Recognition of N(4)-acetylcytidine amidohydrolase by a nanobody

A phenylalanine in a loop near the amino terminus marked the site on the target, N(4)-acetylcytidine amidohydrolase from Yersinia pseudotuberculosis serotype IB. Around its ring lay a strand edge, a hydrophobic helix face and acidic loops.

Target sequence: MNREITFFGRFEADILADRKTITIRDSSESDFRSGEVLRVCRNEDGVFFCHIKVKSVTPVTLDGLSERHAEQENMSLDELKKVIKAIYPGLDRFYVIEFTRC

Starting nanobody sequence: QVQLQESGGGLVQAGGSLRLSCTTSGFTFIGYLLSWFRQAPGEEREFVGAIGVLFDYTDYADSVKGRFTISRDNAKNTFYLQMNSLKTEDTAVYYCAAKGLKDQRSYRGYDYWGQGTQVTVSS

All structures were modelled, and every effect on binding came from a computed interface score rather than a measurement. Residues are numbered sequentially along each chain, not by an antibody convention. Each variant mutated the baseline, meaning the best nanobody up to that point.

1. Gln104→Arg changed a CDR3 residue that paired its backbone with target Thr6, lay against Phe8 and Arg25, and hydrogen-bonded to Glu29 and Tyr88. A slight predicted gain made this variant the baseline. Arginine kept those contacts and added hydrogen bonds to Arg25 and the Ile24 backbone, perhaps just outweighing repulsion from Arg25.

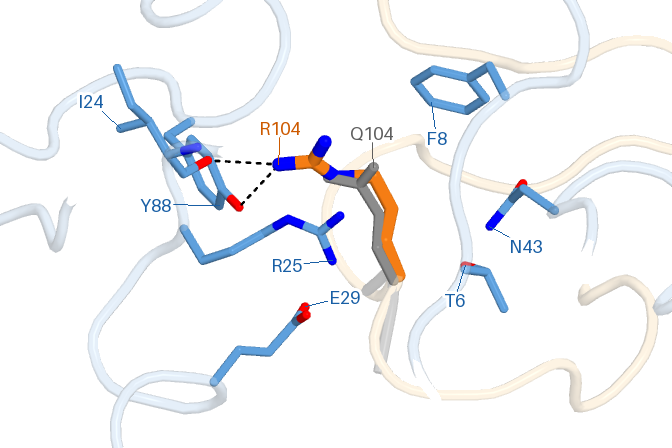
Gln104→Arg, with the old side chain gray, the new one orange, and target residues including Thr6, Ile24 and Arg25 blue. The close-ups each come from a single predicted structure, whose polar contacts are dashed; the text follows the consensus of the predictions, so the two can differ.

2. Leu33→Thr + Asp103→Asn altered a CDR1 leucine resting on target Glu44 and a CDR3 aspartate near target Glu29. The variant ranked higher, and both mutations entered the baseline. Thr33 only grazed Glu44, while the Asn103 backbone hydrogen-bonded to target Asn43. Relief of repulsion from Glu29 may have helped, but the two contributions were not separated.

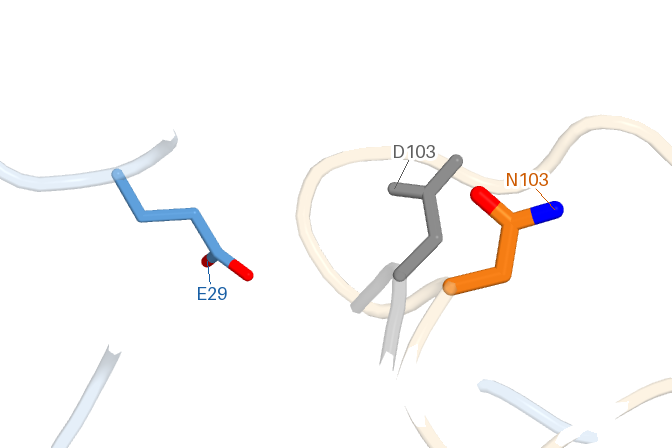
Asp103→Asn beside target Glu29.

3. Thr33→Leu + Arg104→Gln restored two starting residues, replacing a threonine that skimmed target Glu44 and an arginine that engaged Thr6, Phe8, Ile24, Arg25, Ile87 and Tyr88. The predicted loss was large, and the baseline stood. Leucine settled against Glu44, but glutamine retained only Thr6 and Arg25. These same residues had been present at the start alongside Asp103, with glutamine making wider contact, which suggested that the positions influenced one another.

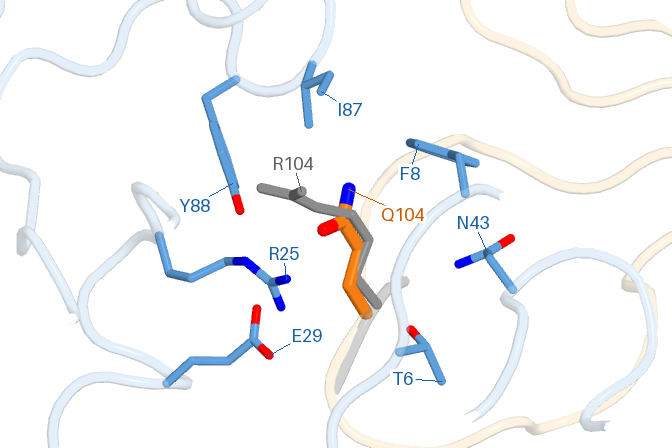
Arg104→Gln among target Thr6, Phe8, Arg25 and Tyr88.

4. Arg104→Ser shortened the side chain that reached target Phe8, Ile24, Arg25, Ile87 and Tyr88. The variant was inferior by the score and was dropped. Serine held only a hydrogen bond from its backbone to Thr6. New contacts from binder Lys102 and Asn103 apparently did not compensate.

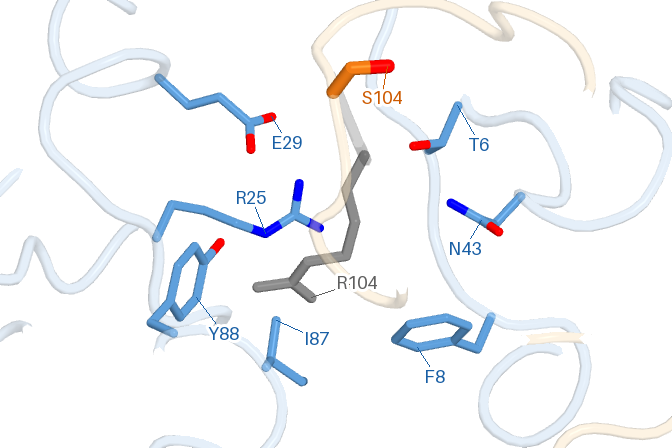
Arg104→Ser with target Thr6, Phe8, Arg25 and Ile87.

5. Lys99→His replaced a CDR3 lysine that lay against target Asn43 and hydrogen-bonded to both its side chain and its backbone. This variant ranked far lower and was discarded. Histidine still engaged Asn43 but missed the backbone, and binder Leu54 and Leu101 lost target Ile87. The shorter, stiffer side chain may have shifted how the loops sat.

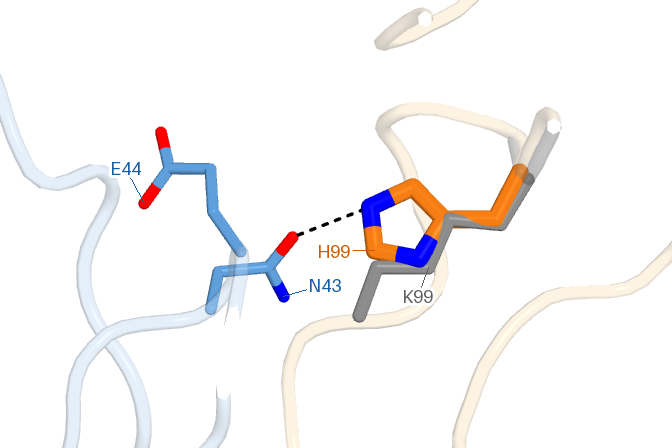
Lys99→His next to target Asn43 and Glu44.

6. Leu101→Ile moved the branch point of a CDR3 side chain touching target Phe8 and Ile87. The predicted effect was neutral, so leucine stayed. Isoleucine met the same partners while nearby contacts rearranged, suggesting that this hydrophobic patch accepted either shape.

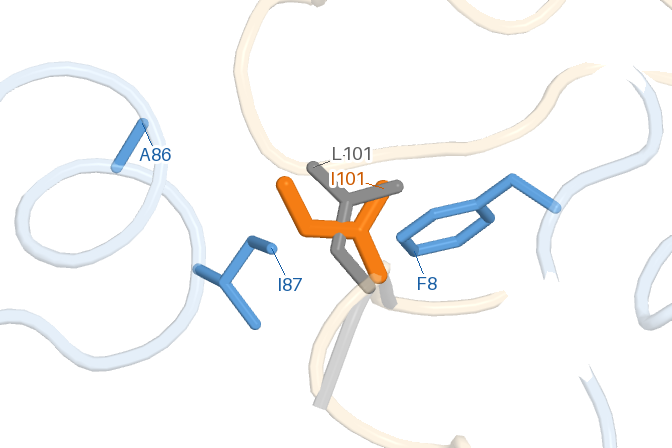
Leu101→Ile with target Phe8, Ala86 and Ile87.

7. Arg104→Lys + Ser106→Arg changed the arginine bonded to target Ile24 and Tyr88, along with a serine resting on target Glu4. A predicted loss left the baseline in place. Arg106 touched Glu4 without forming a salt bridge. Lys104 remained near the positive Arg25 but lost Ile24, Ile87 and Tyr88, so it may have suffered repulsion with less in return, although either mutation could have been responsible.

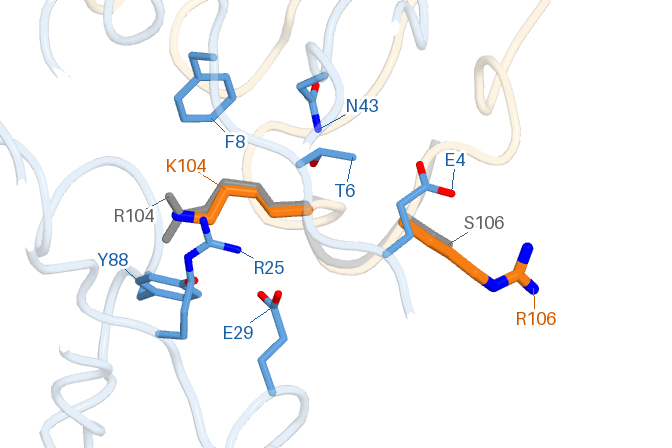
Arg104→Lys + Ser106→Arg near target Glu4, Thr6, Arg25 and Tyr88.

8. Leu54→Tyr put an aromatic ring in CDR2 where leucine met Val83, Ala86 and Ile87 of the target helix. The predicted effect was strongly negative, and leucine was retained. Tyrosine kept Val83 and Ala86 but exchanged Ile87 for Lys82. Its bulk may have fitted the helix face poorly, though the modest contact changes hardly explained so large a loss.

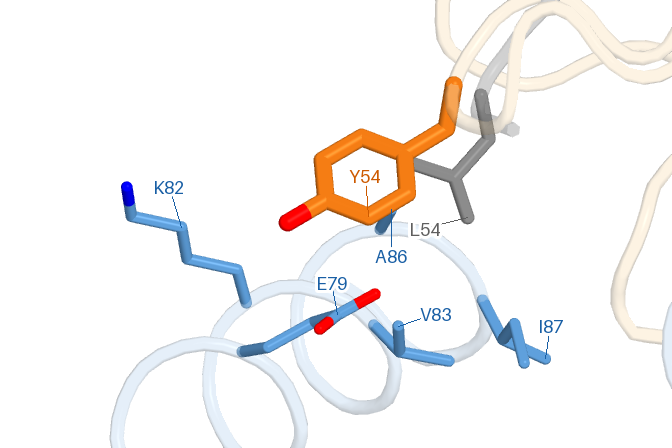
Leu54→Tyr beside target Lys82, Val83, Ala86 and Ile87.

9. Arg105→Glu reversed the charge of a CDR3 residue that formed a salt bridge with target Asp31, lay on Glu29 and Phe32, and bonded to the backbones of Thr6 and Ser28. The variant ranked lower and was set aside. Glutamate contacted only Glu29. Placing a carboxylate in this acidic loop probably cost more than was saved by ending the repulsion from target Arg3.

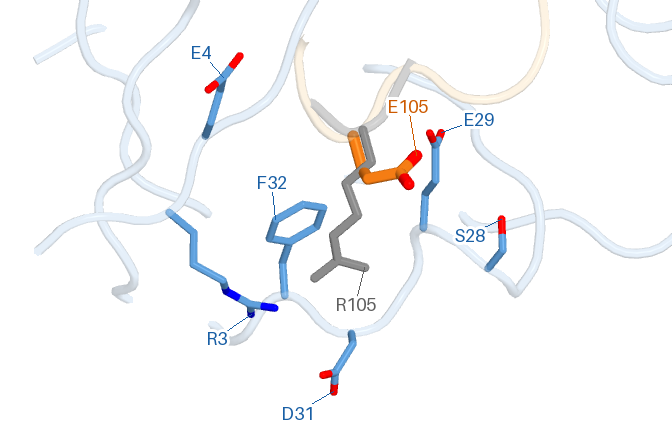
Arg105→Glu among target Arg3, Glu29, Asp31 and Phe32.

10. Arg105→Tyr substituted a neutral ring for the same partner of target Asp31 and Phe32. By the score it was far inferior, and arginine stayed. The model could not place this variant reliably, so no new contacts could be assigned. Tyrosine presumably lacked the charge and flexibility that suited the acidic loop.

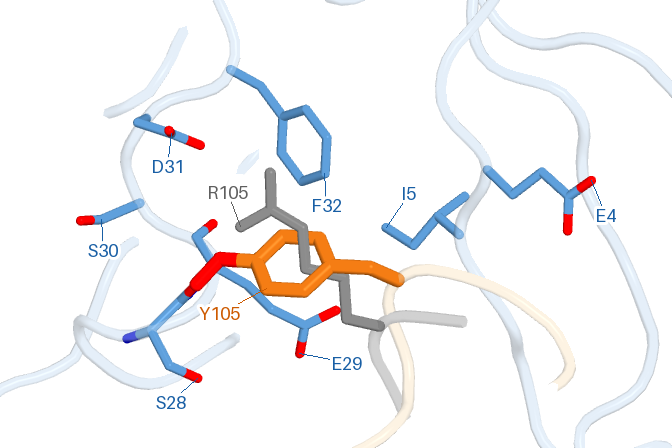
Arg105→Tyr with target Ser28, Glu29, Asp31 and Phe32.

11. Gly52→Leu added a side chain at a CDR2 position that had no consistent contact with the target. The predicted effect was positive, and Leu52 joined the baseline. Leucine lay against target Phe8 and Glu44, probably filling a gap and burying more nonpolar surface around the phenylalanine.

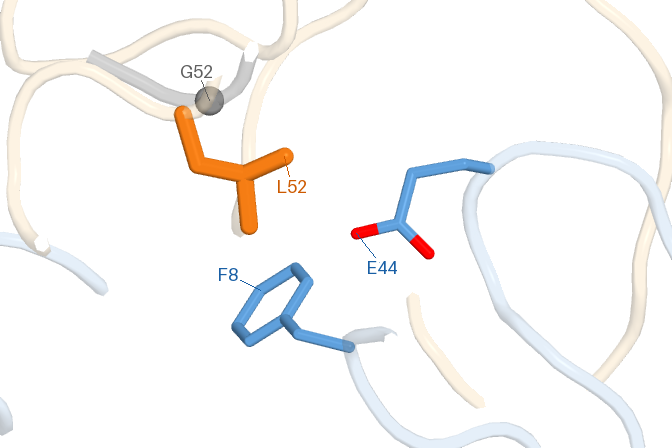
Gly52→Leu with target Phe8 and Glu44.

12. Thr33→Leu enlarged a residue that now brushed target Phe8, Asn43 and Glu44. The variant ranked about level with the baseline, which kept threonine. Leucine pressed against Asn43 and Glu44, but binder Leu52 lost Glu44 and binder Phe55 lost Phe8. Packing seemed to have been redistributed with no net benefit.

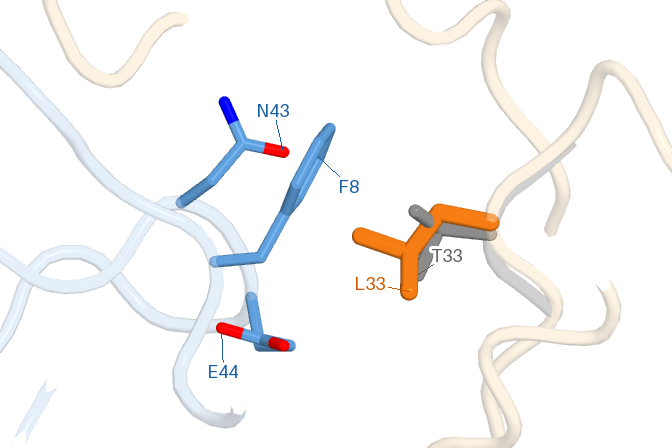
Thr33→Leu near target Phe8, Asn43 and Glu44.

13. Thr28→Asn altered a CDR1 residue with no persistent target partner. Predicted binding was essentially unchanged, and the mutation was not kept. Asparagine likewise stayed clear of the target, the likely reason for its lack of effect.

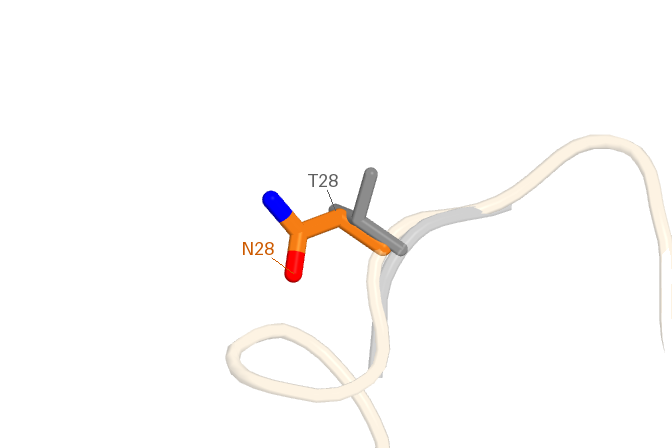
Thr28→Asn, with no target residue near enough to be drawn.

14. Lys99→Arg conserved the charge of the residue holding the side chain and backbone of target Asn43. There was a slight predicted loss, so lysine remained. Arginine bonded only to the side chain, and binder Arg104 lost several contacts. Histidine had also missed the Asn43 backbone, which suggested that lysine's compact amino tip suited this spot.

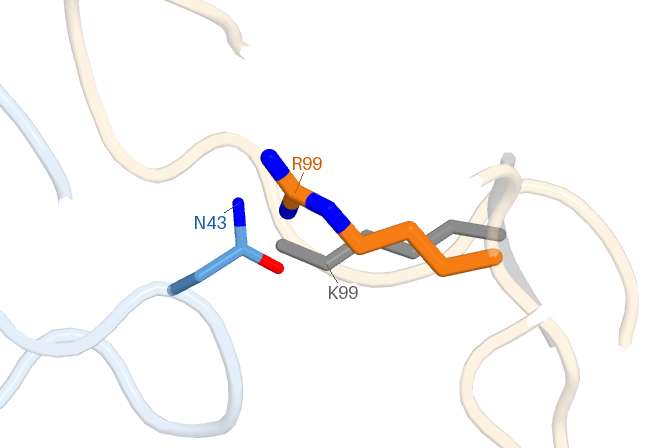
Lys99→Arg beside target Asn43.

15. Ala50→Ser added a hydroxyl to a CDR2 residue lying against target Glu44. The variant ranked slightly lower and was not carried forward. Serine touched Glu44 without hydrogen-bonding to it, while binder Leu52, Phe55 and Lys99 each lost some packing. An unsatisfied polar group may have been mildly costly here.

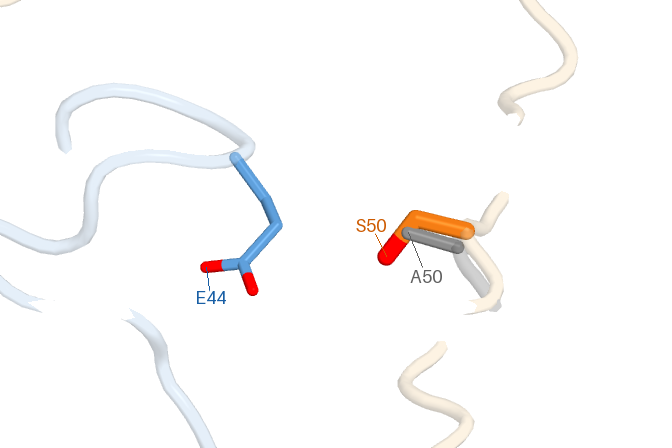
Ala50→Ser next to target Glu44.

16. Arg104→Tyr introduced a ring where arginine paired with target Thr6 and extended to Phe8, Ile24, Arg25 and Tyr88. A large predicted loss ruled it out. No dependable arrangement of the complex emerged, so the cause was uncertain, but a broad, rigid ring may not have fitted where slender or small side chains had.

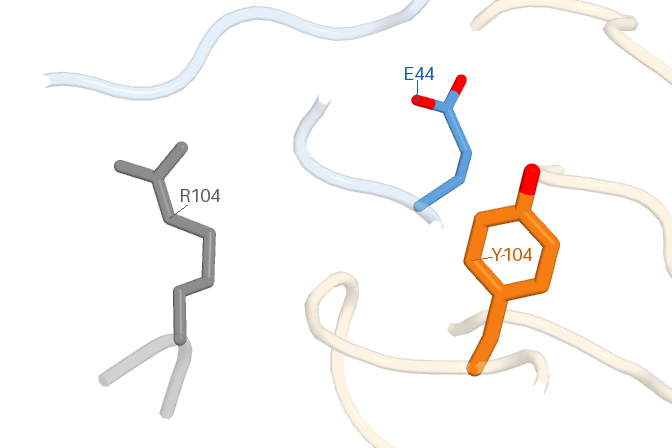
Arg104→Tyr, with the old binder laid onto the new pose and target Glu44 drawn.

17. Ala50→Arg + Arg104→Thr replaced the alanine on target Glu44 and the arginine spanning target Thr6, Phe8, Ile24, Arg25 and Tyr88. The variant was about equivalent by the score, and the baseline held. Arg50 formed a salt bridge with target Asp45, though near the like-charged Arg42. Thr104 bonded only to Thr6, while binder Asn103 took over the packing against Phe8 and Arg25. Gains and losses may have cancelled, but neither mutation was examined alone.

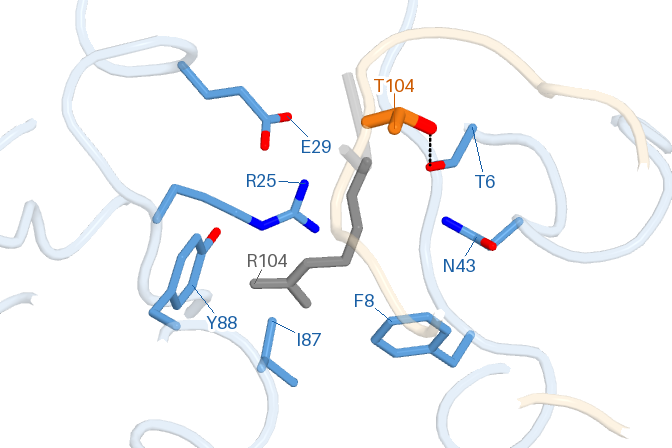
Arg104→Thr among target Thr6, Phe8, Arg25 and Tyr88.

18. Arg104→Gln, this time alone, neutralized the residue that bonded to the target's Ile24 backbone close to Arg25. No appreciable change was predicted, and arginine was kept. Glutamine gave up Ile24 but escaped the repulsion and preserved contact with Thr6, Phe8, Arg25 and Tyr88. Since both reversions of variant 3 were individually neutral with Leu52 present, that earlier loss probably depended on their combination or on the Gly52 background.

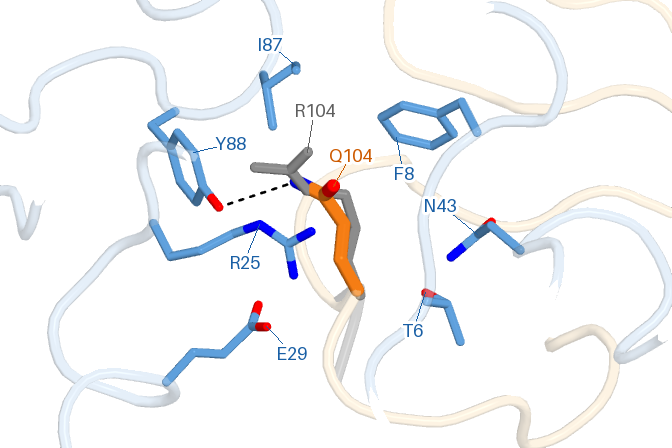
Arg104→Gln with target Thr6, Phe8, Arg25, Glu29 and Tyr88.

The best design overall was variant 11, carrying Leu33→Thr + Gly52→Leu + Asp103→Asn + Gln104→Arg. It ranked far higher than the starting nanobody, and its interface was predicted with confidence.

Final nanobody sequence: QVQLQESGGGLVQAGGSLRLSCTTSGFTFIGYTLSWFRQAPGEEREFVGAILVLFDYTDYADSVKGRFTISRDNAKNTFYLQMNSLKTEDTAVYYCAAKGLKNRRSYRGYDYWGQGTQVTVSS

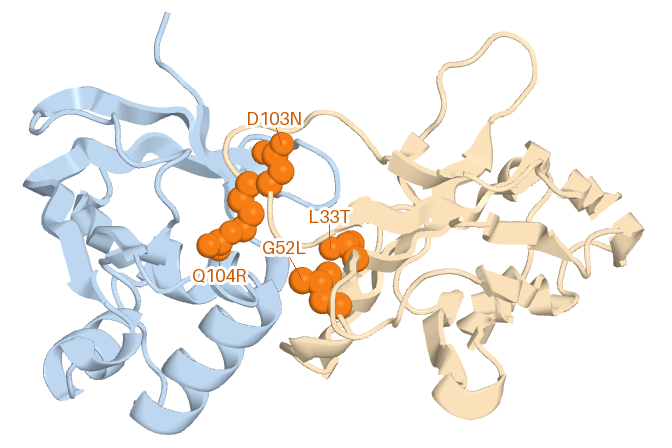
The final complex, with the target pale blue, the binder pale orange and side chains that differ from the start as orange spheres.

Against this target, the predictions favored a binder that surrounded Phe8 and the adjoining helix with hydrophobic side chains: leucines at 52 and 54, leucine or isoleucine at 101, and Phe55, which was never varied. They favored lysine at 99 for target Asn43 and arginine at 105 for the acidic loop around target Asp31. Position 104 was well served by arginine or glutamine, which could pair with target Thr6 and hydrogen-bond to Tyr88, while threonine held level in the company of Arg50. Neutral Asn103 near target Glu29 was favored together with Thr33, although position 33 accepted leucine once Leu52 was present. The predictions weighed most heavily against tyrosine at 54, 104 or 105, histidine at 99, and the joint return to Leu33 and Gln104 with Gly52. They also disfavored serine at 104, glutamate at 105, the pairing of Lys104 with Arg106 and, slightly, arginine at 99 or serine at 50.